# Nanobody design against a Flavobacteriales carrier domain-containing protein

The target is a carrier domain-containing protein from Flavobacteriales.

Target sequence: MENQEEVYEKVYGIIADIAECDVKDLSPDTDLSNEMGVTSLMGLEVLVELERNFEVSLDEEILIKMTTPKDIVAILNEELAN

Starting nanobody, numbered sequentially along the chain: QVQLQESGGGLVAAGGSLRLSCAASGNSFSNYRMGWYRQAPGKERELVASISVIDFTNYADSVKGRFTISRDNAKNTVYLAMASLKPEDTAVYYCAAVNVVLSYRRGSSLGEYDYWGQGTQVTVSS

A model of the two together, with the target as the first chain:
Amino acid sequence: MENQEEVYEKVYGIIADIAECDVKDLSPDTDLSNEMGVTSLMGLEVLVELERNFEVSLDEEILIKMTTPKDIVAILNEELAN
Amino acid sequence: QVQLQESGGGLVAAGGSLRLSCAASGNSFSNYRMGWYRQAPGKERELVASISVIDFTNYADSVKGRFTISRDNAKNTVYLAMASLKPEDTAVYYCAAVNVVLSYRRGSSLGEYDYWGQGTQVTVSS
């Protein structure tokens, strides 16, 4: 999966479902904790769904790096390249 | 849930233009990736154009430069503007939708659309 727009679209779908917001409220620079109310528990839920939907393995320490959708996409791109 | 209704099809001369509309009923239209498909008699249904929830568009090679997909979230409508029409564009055109917020739960590709309209016939005469 290398189409960046499709990666963003799927990431937005996962975040919107877990944080109970609309996709239109998200942008690459949205601070998920401060703007969308993503808690530590929600962040873990997002990580689990990313692993499942992108078929990757992510260490839990990645949670502190998942500040924005752009950060998440960058993490996924590195993991998918390996 | 969403219900889709296409309109705007008809008979048009080669080189002509036509605009298809797809009205969606239901909630959360902005969470839907939308697509236009077409099926000619005896052929498999094929993707013509798609537009993501972030307005990124994709087109089949056969229609690039001639067709334009767009959406208006305030009106719950997606459009397909067709120009420079050719006889090979003759087909039934279908609107399709998938809810990107819910699709990840099934592990589905976003190209796997869940909701379909009834179709509208486009006939291009030579």

Every structure here is computed, and every verdict on binding is a prediction drawn from those structures rather than a measurement.

## CDR3 and the target's helices

Leu110, in the binder's CDR3, rests against the target's Glu9 and Lys10. Does L110G weaken the interaction?

Prediction: no, the interaction tightens. Gly110 makes no lasting contact with the target, so the leucine's packing is dispensable. A greasy side chain may be a poor neighbour for these charged residues. This candidate becomes the baseline.

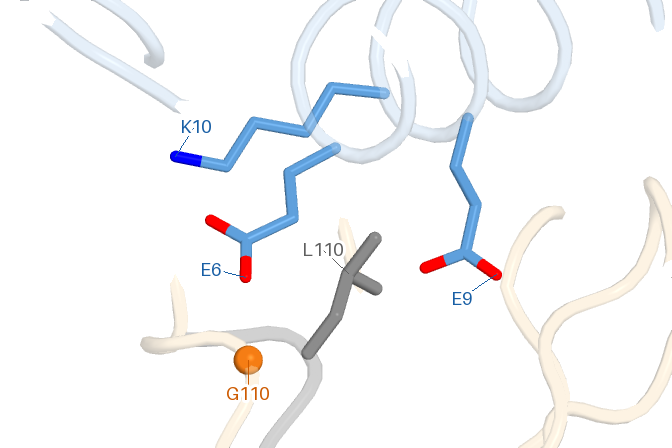
L110G near the target's Glu6, Glu9 and Lys10, with the old side chain in gray, the new one in orange and target residues in blue. In every panel, a dashed line is a polar contact in that particular model; the discussion ignores those that don't recur across predictions.

The binder's Arg106 only grazes the target's Arg52. Is R106M an upgrade?

Prediction: no, a large downgrade. The model no longer places the binder reliably, and the baseline stands. So faint a contact does not explain the loss, though the arginine may support the loop's shape or offer positive charge to an acidic target.

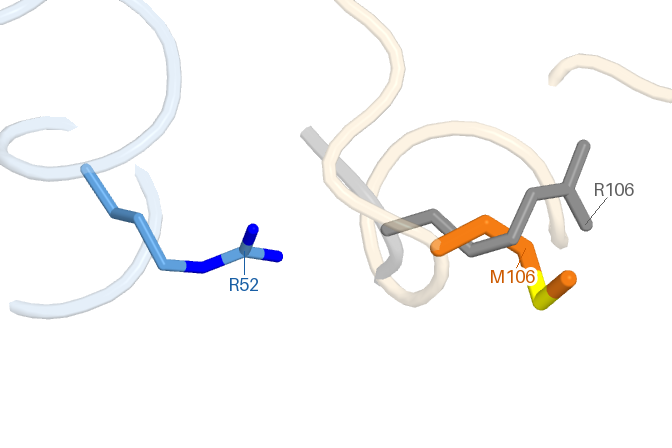
R106M beside the target's Arg52.

The binder's Asn31, in CDR1, hydrogen-bonds to the target's Asp22 and Val23 backbone, while Ser52, in CDR2, brushes Glu9. Its Tyr104 lies on the target's Lys10, Gly13, Ile14 and Asn53, with a hydrogen bond to Glu9 and backbone bonds to Arg52 and Asn53. What are N31T, S52D and Y104F likely to do to binding?

Prediction: likely diminish it sharply. No dependable binding arrangement emerges. Phenylalanine lacks tyrosine's hydroxyl, threonine lacks asparagine's amide, and aspartate brings negative charge near the target's Glu9. Any of these could be responsible.

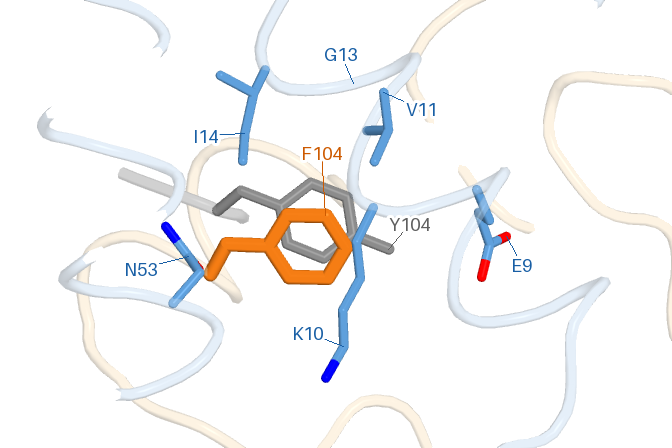
Y104F among the target's Glu9, Lys10, Gly13, Ile14 and Asn53.

In CDR3, Val101 sits on the target's Ala16 and Asp17, Gly107 skims its Arg52 and Asn53, and Gly110 has no regular partner. Do V101A, G107R and G110D weaken the interaction?

Prediction: no, it tightens considerably, and all three enter the baseline. The binder's Arg107 hydrogen-bonds to the target's Arg52 backbone and forms a salt bridge with Glu55. Ala101 keeps the contact with target Asp17, Asp110 stays clear of the target, and the binder's Ser30 now meets target Lys24. The new polar links could explain the gain, but no mutation is tested alone.

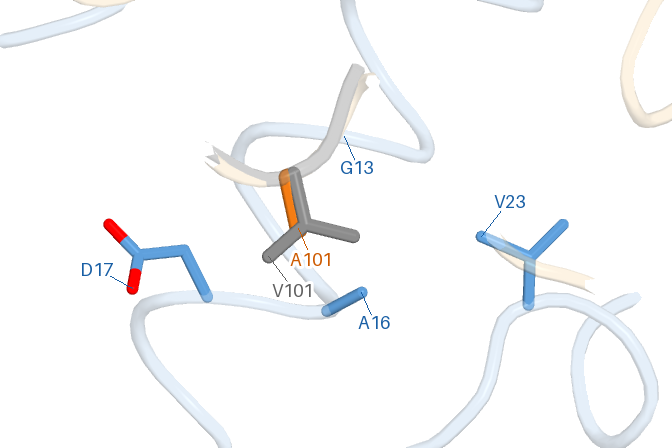
V101A with the target's Gly13, Ala16, Asp17 and Val23.

## Around the target's Glu9 and Gly13

The binder's Arg33 forms a salt bridge with the target's Glu9, which Ser52 touches lightly. Its Val53 bonds to that glutamate through the backbone and lies against both it and target Val23. Is the combination R33F, S52H and V53F an upgrade?

Prediction: no, a steep downgrade, with the binder's position left uncertain. The salt bridge cannot survive, and three rings may overcrowd this stretch of helix. The baseline is unchanged.

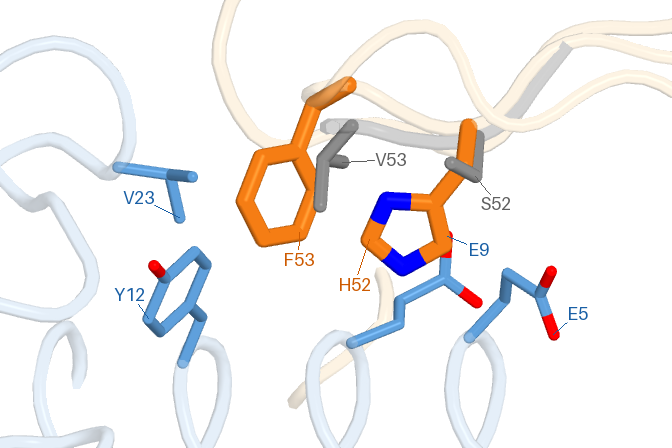
V53F and S52H laid onto the baseline's pose, with the target's Glu5, Glu9, Tyr12 and Val23.

In CDR2, Ser52 still grazes the target's Glu9, and Phe56 leans on its Glu5. The binder's Tyr104 now covers target Gly13, Ile14, Asp17 and Glu49, hydrogen-bonding to Asp17. What should S52N, F56Y and Y104N do to binding?

Prediction: likely reduce it greatly. The model finds no convincing fit. Glycine leaves an open patch on a helix that a flat ring can cover, so losing the tyrosine is a plausible cause, although the CDR2 mutations may contribute.

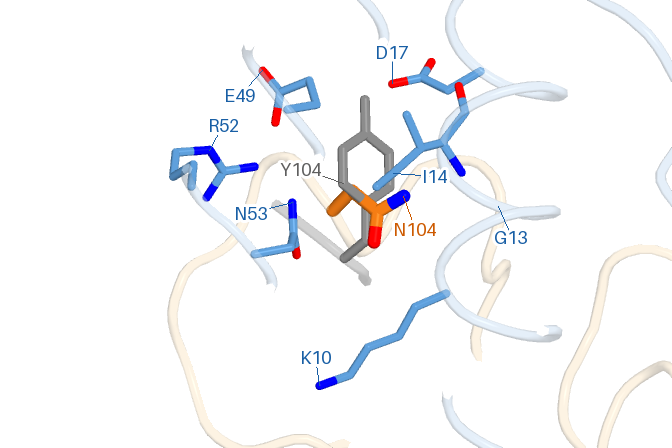
Y104N with the target's Gly13, Ile14, Asp17, Glu49 and Arg52.

Val100, in the binder's CDR3, presses against the target's Glu9. Does V100P weaken the interaction?

Prediction: yes, severely, and no trustworthy complex forms in the model. Proline is similar in size to valine, but it restricts the backbone and removes an amide hydrogen, which may distort CDR3.

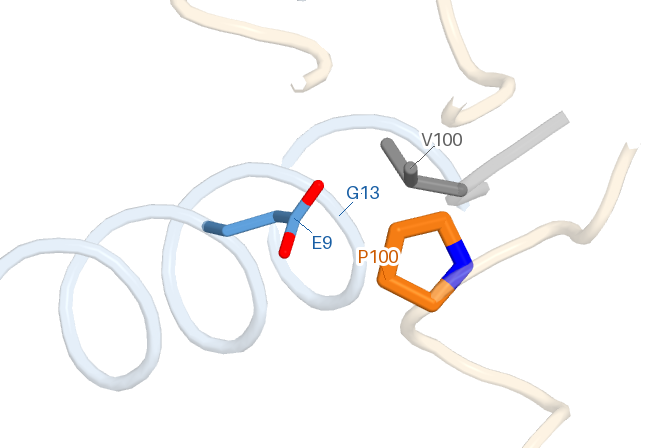
V100P near the target's Glu9 and Gly13.

The binder's Ser30 touches the target's Lys24, while Arg33 and Val100 both engage its Glu9, by charge and by packing respectively. Do S30I, R33K and V100N make an upgrade?

Prediction: no, a major downgrade, without a reliable placement. Lysine keeps the charge but lacks arginine's broad hydrogen-bonding group, and asparagine makes a nonpolar contact polar. Their effects cannot be separated from that of the bulkier Ile30.

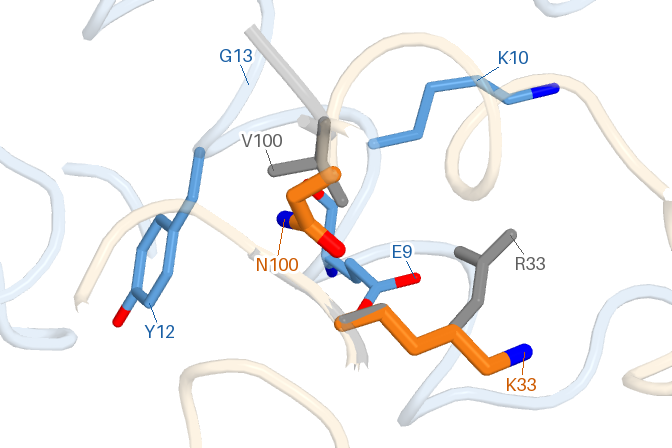
V100N and R33K laid onto the baseline's pose, with the target's Glu9, Lys10, Tyr12 and Gly13.

## The patch from the target's Ala16 to Lys24

The binder's Ala101 rests on the target's Asp17. What is A101K likely to do to binding?

Prediction: likely enhance it. Lys101 lies along the target's Ala16 and Asp17 and hydrogen-bonds to the backbone of Cys21, in a loop. The binder's Asn31 also settles against target Val23. Lysine seems to suit the spot because its hydrocarbon stem can pack while its amine reaches a backbone oxygen in acidic surroundings. A101K joins the baseline.

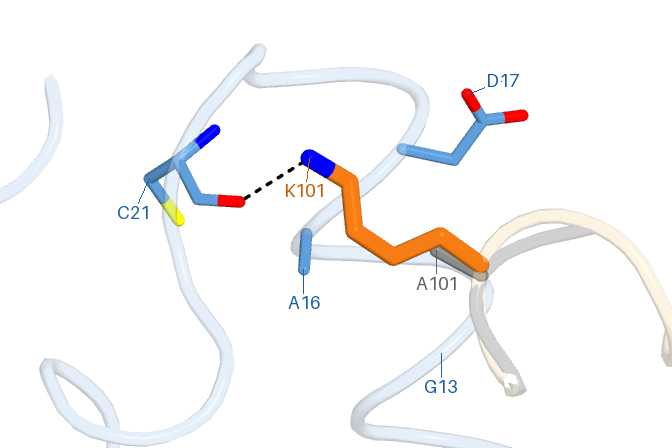
A101K with the target's Gly13, Ala16, Asp17 and Cys21.

In CDR1, Ser28 just reaches the target's Asp22, and Asn31 lies against its Val23 and bonds to that backbone. The binder's Tyr104 keeps its seat on target Gly13, Ile14, Asp17 and Glu49, with hydrogen bonds to Asp17 and Arg52. Do S28T, N31K and Y104R weaken the interaction?

Prediction: yes, greatly. The model cannot settle on a complex. Added positive charge is evidently not enough, perhaps because long, flexible side chains cannot reproduce the fit of the tyrosine and asparagine.

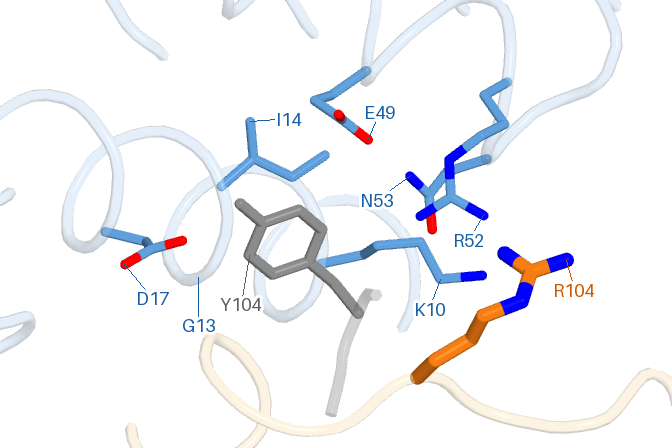
Y104R laid onto the baseline's pose, with the target's Gly13, Ile14, Asp17, Glu49 and Arg52.

The binder's Ser30 hydrogen-bonds to the target's Asp22 and touches Lys24. Its Ile54, in CDR2, meets target Tyr12, and Tyr104 holds the same contacts as before. Are S30Y, I54H and Y104S an upgrade?

Prediction: no, a heavy downgrade, with no credible docking. Serine offers a hydroxyl without the ring's reach or surface. Every candidate replacing Tyr104 so far has fared badly, which suggests it is an anchor, though each carries other mutations too.

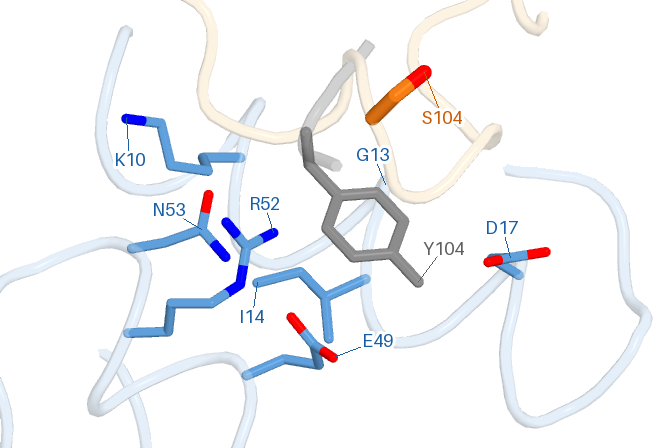
Y104S laid onto the baseline's pose, with the target's Gly13, Ile14, Asp17, Glu49 and Arg52.

The binder's Lys101 spans the target's Ala16, Asp17 and Cys21. Two other CDR3 residues now sit near like charges: Arg107 by target Arg52, and Asp110 by target Glu2. What are K101V, R107G and D110R likely to do to binding?

Prediction: likely diminish it a great deal. Val101 keeps the packing but loses the bond to target Cys21, Gly107 scarcely meets target Arg52, and Arg110 finds no steady partner. The binder's Tyr104 gains contact with target Asn53, but CDR1 loses Ser30's bond to Asp22 and Asn31's packing on Val23. Relieving the like charges apparently does not offset the other changes, so the baseline stays.

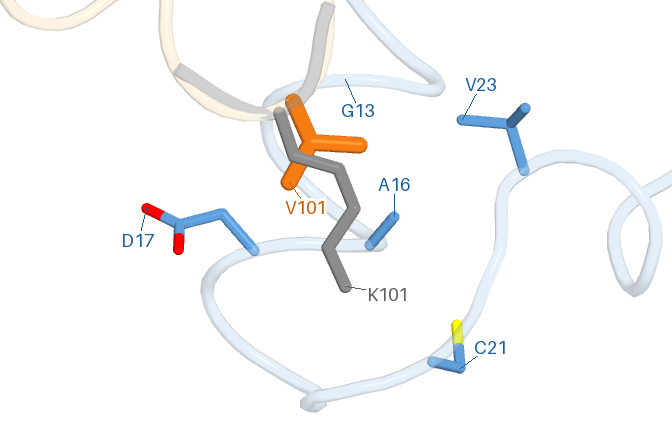
K101V with the target's Gly13, Ala16, Asp17, Cys21 and Val23.

The binder's Ser30 engages the target's Asp22 and Lys24, Arg33 lies against and salt-bridges its Glu9, and Phe56 covers its Glu5. Do S30L, R33H and F56V weaken the interaction?

Prediction: yes, substantially. Leu30 still touches target Lys24 but drops the bond to Asp22, which the binder's Asn31 picks up while losing its packing on Val23. His33 packs and hydrogen-bonds with target Glu9, Val56 still reaches Glu5, and Tyr104 adds Asn53. Most partners survive, so the cost may lie in contact quality, such as trading a salt bridge for a neutral hydrogen bond.

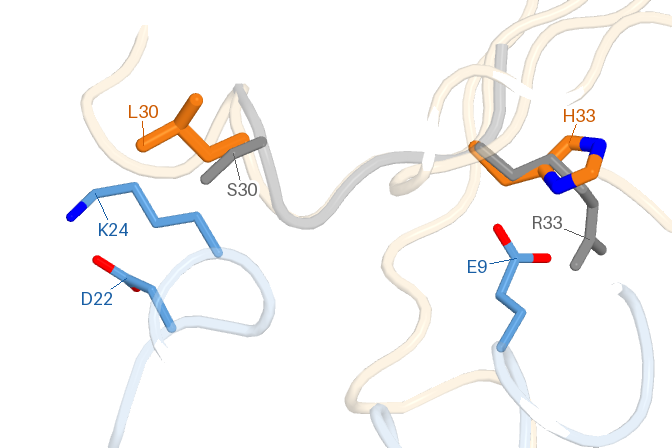
S30L and R33H with the target's Glu9, Asp22 and Lys24.

## CDR2 and the target's N-terminal end

The binder's Ile54 sits against the target's Tyr12. Is I54L an upgrade?

Prediction: no, more of a sidegrade. Leu54 touches the target's Tyr8 as well as Tyr12, with no clear benefit. Either nonpolar isomer seems to suit this aromatic surface, and the baseline keeps isoleucine.

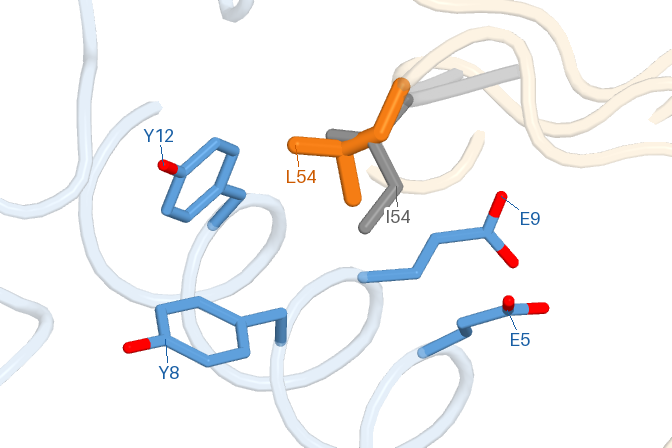
I54L with the target's Glu5, Tyr8, Glu9 and Tyr12.

The binder's Asn31 holds the target's Val23, Ser52 skims its Glu9, and Ile54 rests on its Tyr12. What might N31M, S52R and I54V do to binding?

Prediction: likely lower it drastically, with no well-defined complex. Methionine gives up the amide and valine offers less surface. Arginine complements the glutamate's charge but may be too large here. The blame cannot be divided.

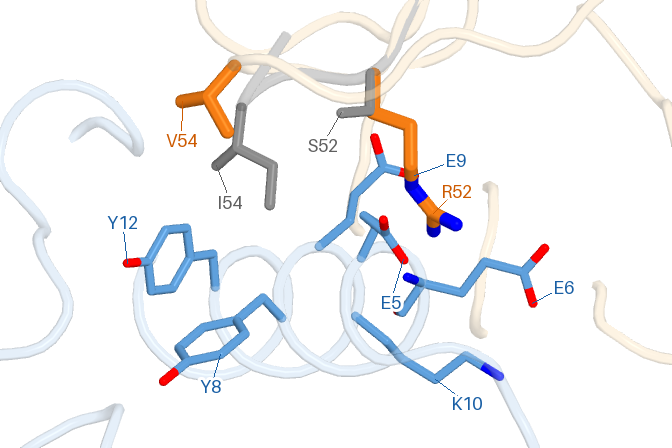
I54V and S52R laid onto the baseline's pose, with the target's Glu5, Tyr8, Glu9 and Tyr12.

In CDR2, Ser52 has only its light touch on the target's Glu9, and Asn58 makes no regular contact. The binder's Arg107 remains near the like-charged target Arg52. Do S52N, N58D and R107G weaken the interaction?

Prediction: no, it tightens, and all three are kept. The binder's Asn52 hydrogen-bonds to the target's Glu5 backbone and packs against Glu9, while Phe56 also reaches target Asn3. Asp58 has no steady partner, and Gly107 only brushes target Lys10, Arg52 and Asn53. A fuller CDR2 fit and less repulsion could both help. S52N and R107G each appear in an earlier losing candidate, a reminder that a group's result need not describe its members.

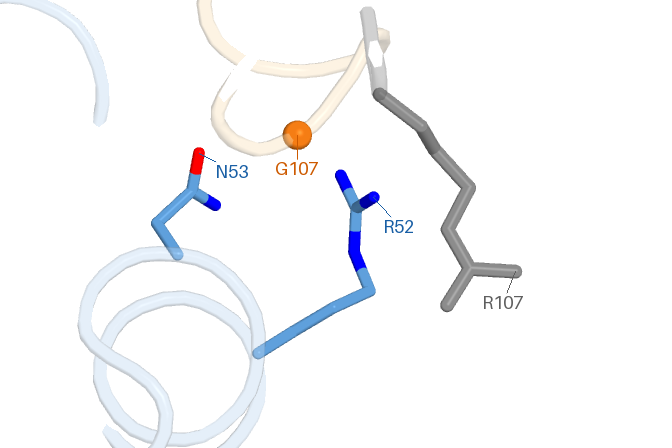
R107G beside the target's Arg52 and Asn53.

## What this target wants

That candidate is the best overall, with a confidently modelled interface and much better predicted binding than the start. Its net mutations are S52N, N58D, V101K and L110D.

Final sequence: QVQLQESGGGLVAAGGSLRLSCAASGNSFSNYRMGWYRQAPGKERELVASINVIDFTDYADSVKGRFTISRDNAKNTVYLAMASLKPEDTAVYYCAAVNVKLSYRRGSSDGEYDYWGQGTQVTVSS

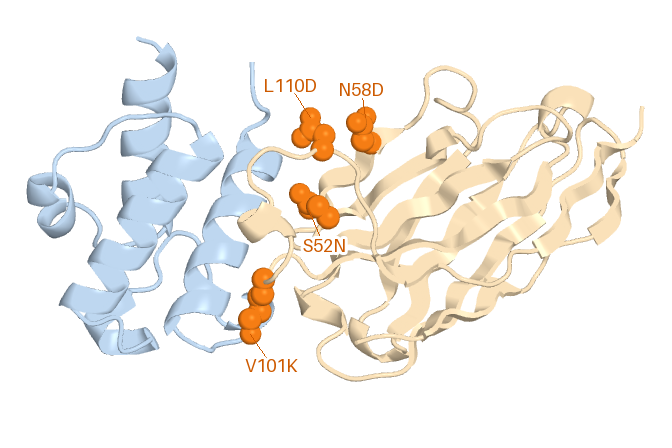
The final complex, with the target in pale blue, the binder in pale orange and side chains that differ from the start as orange spheres.

The predictions favor a binder that surrounds the target's Glu9, using arginine at 33 for a salt bridge, valines at 53 and 100 for packing, and a modest, neutral asparagine at 52. Along the same helix, they favor tyrosine at binder position 104 over the target's Gly13 and Ile14, with Tyr104 hydrogen-bonding and Arg105 salt-bridging to target Asp17. Lysine at binder position 101 extends this grip to the target's Cys21 backbone.

At the edges, the preferred designs keep small polar residues at binder positions 30 and 31 for the target's Asp22 to Lys24, isoleucine or leucine at 54 for its Tyr12, and phenylalanine at 56 for its Asn3 and Glu5. Binder positions 107 and 110 need no firm contact.

Single mutations argue against proline at 100, methionine in place of Arg106, and leucine at 110. With less certainty, since the evidence comes from grouped mutations, the predictions also discourage replacing the binder's Tyr104, Arg33 or Asn31, and putting bulky or charged side chains at its position 52.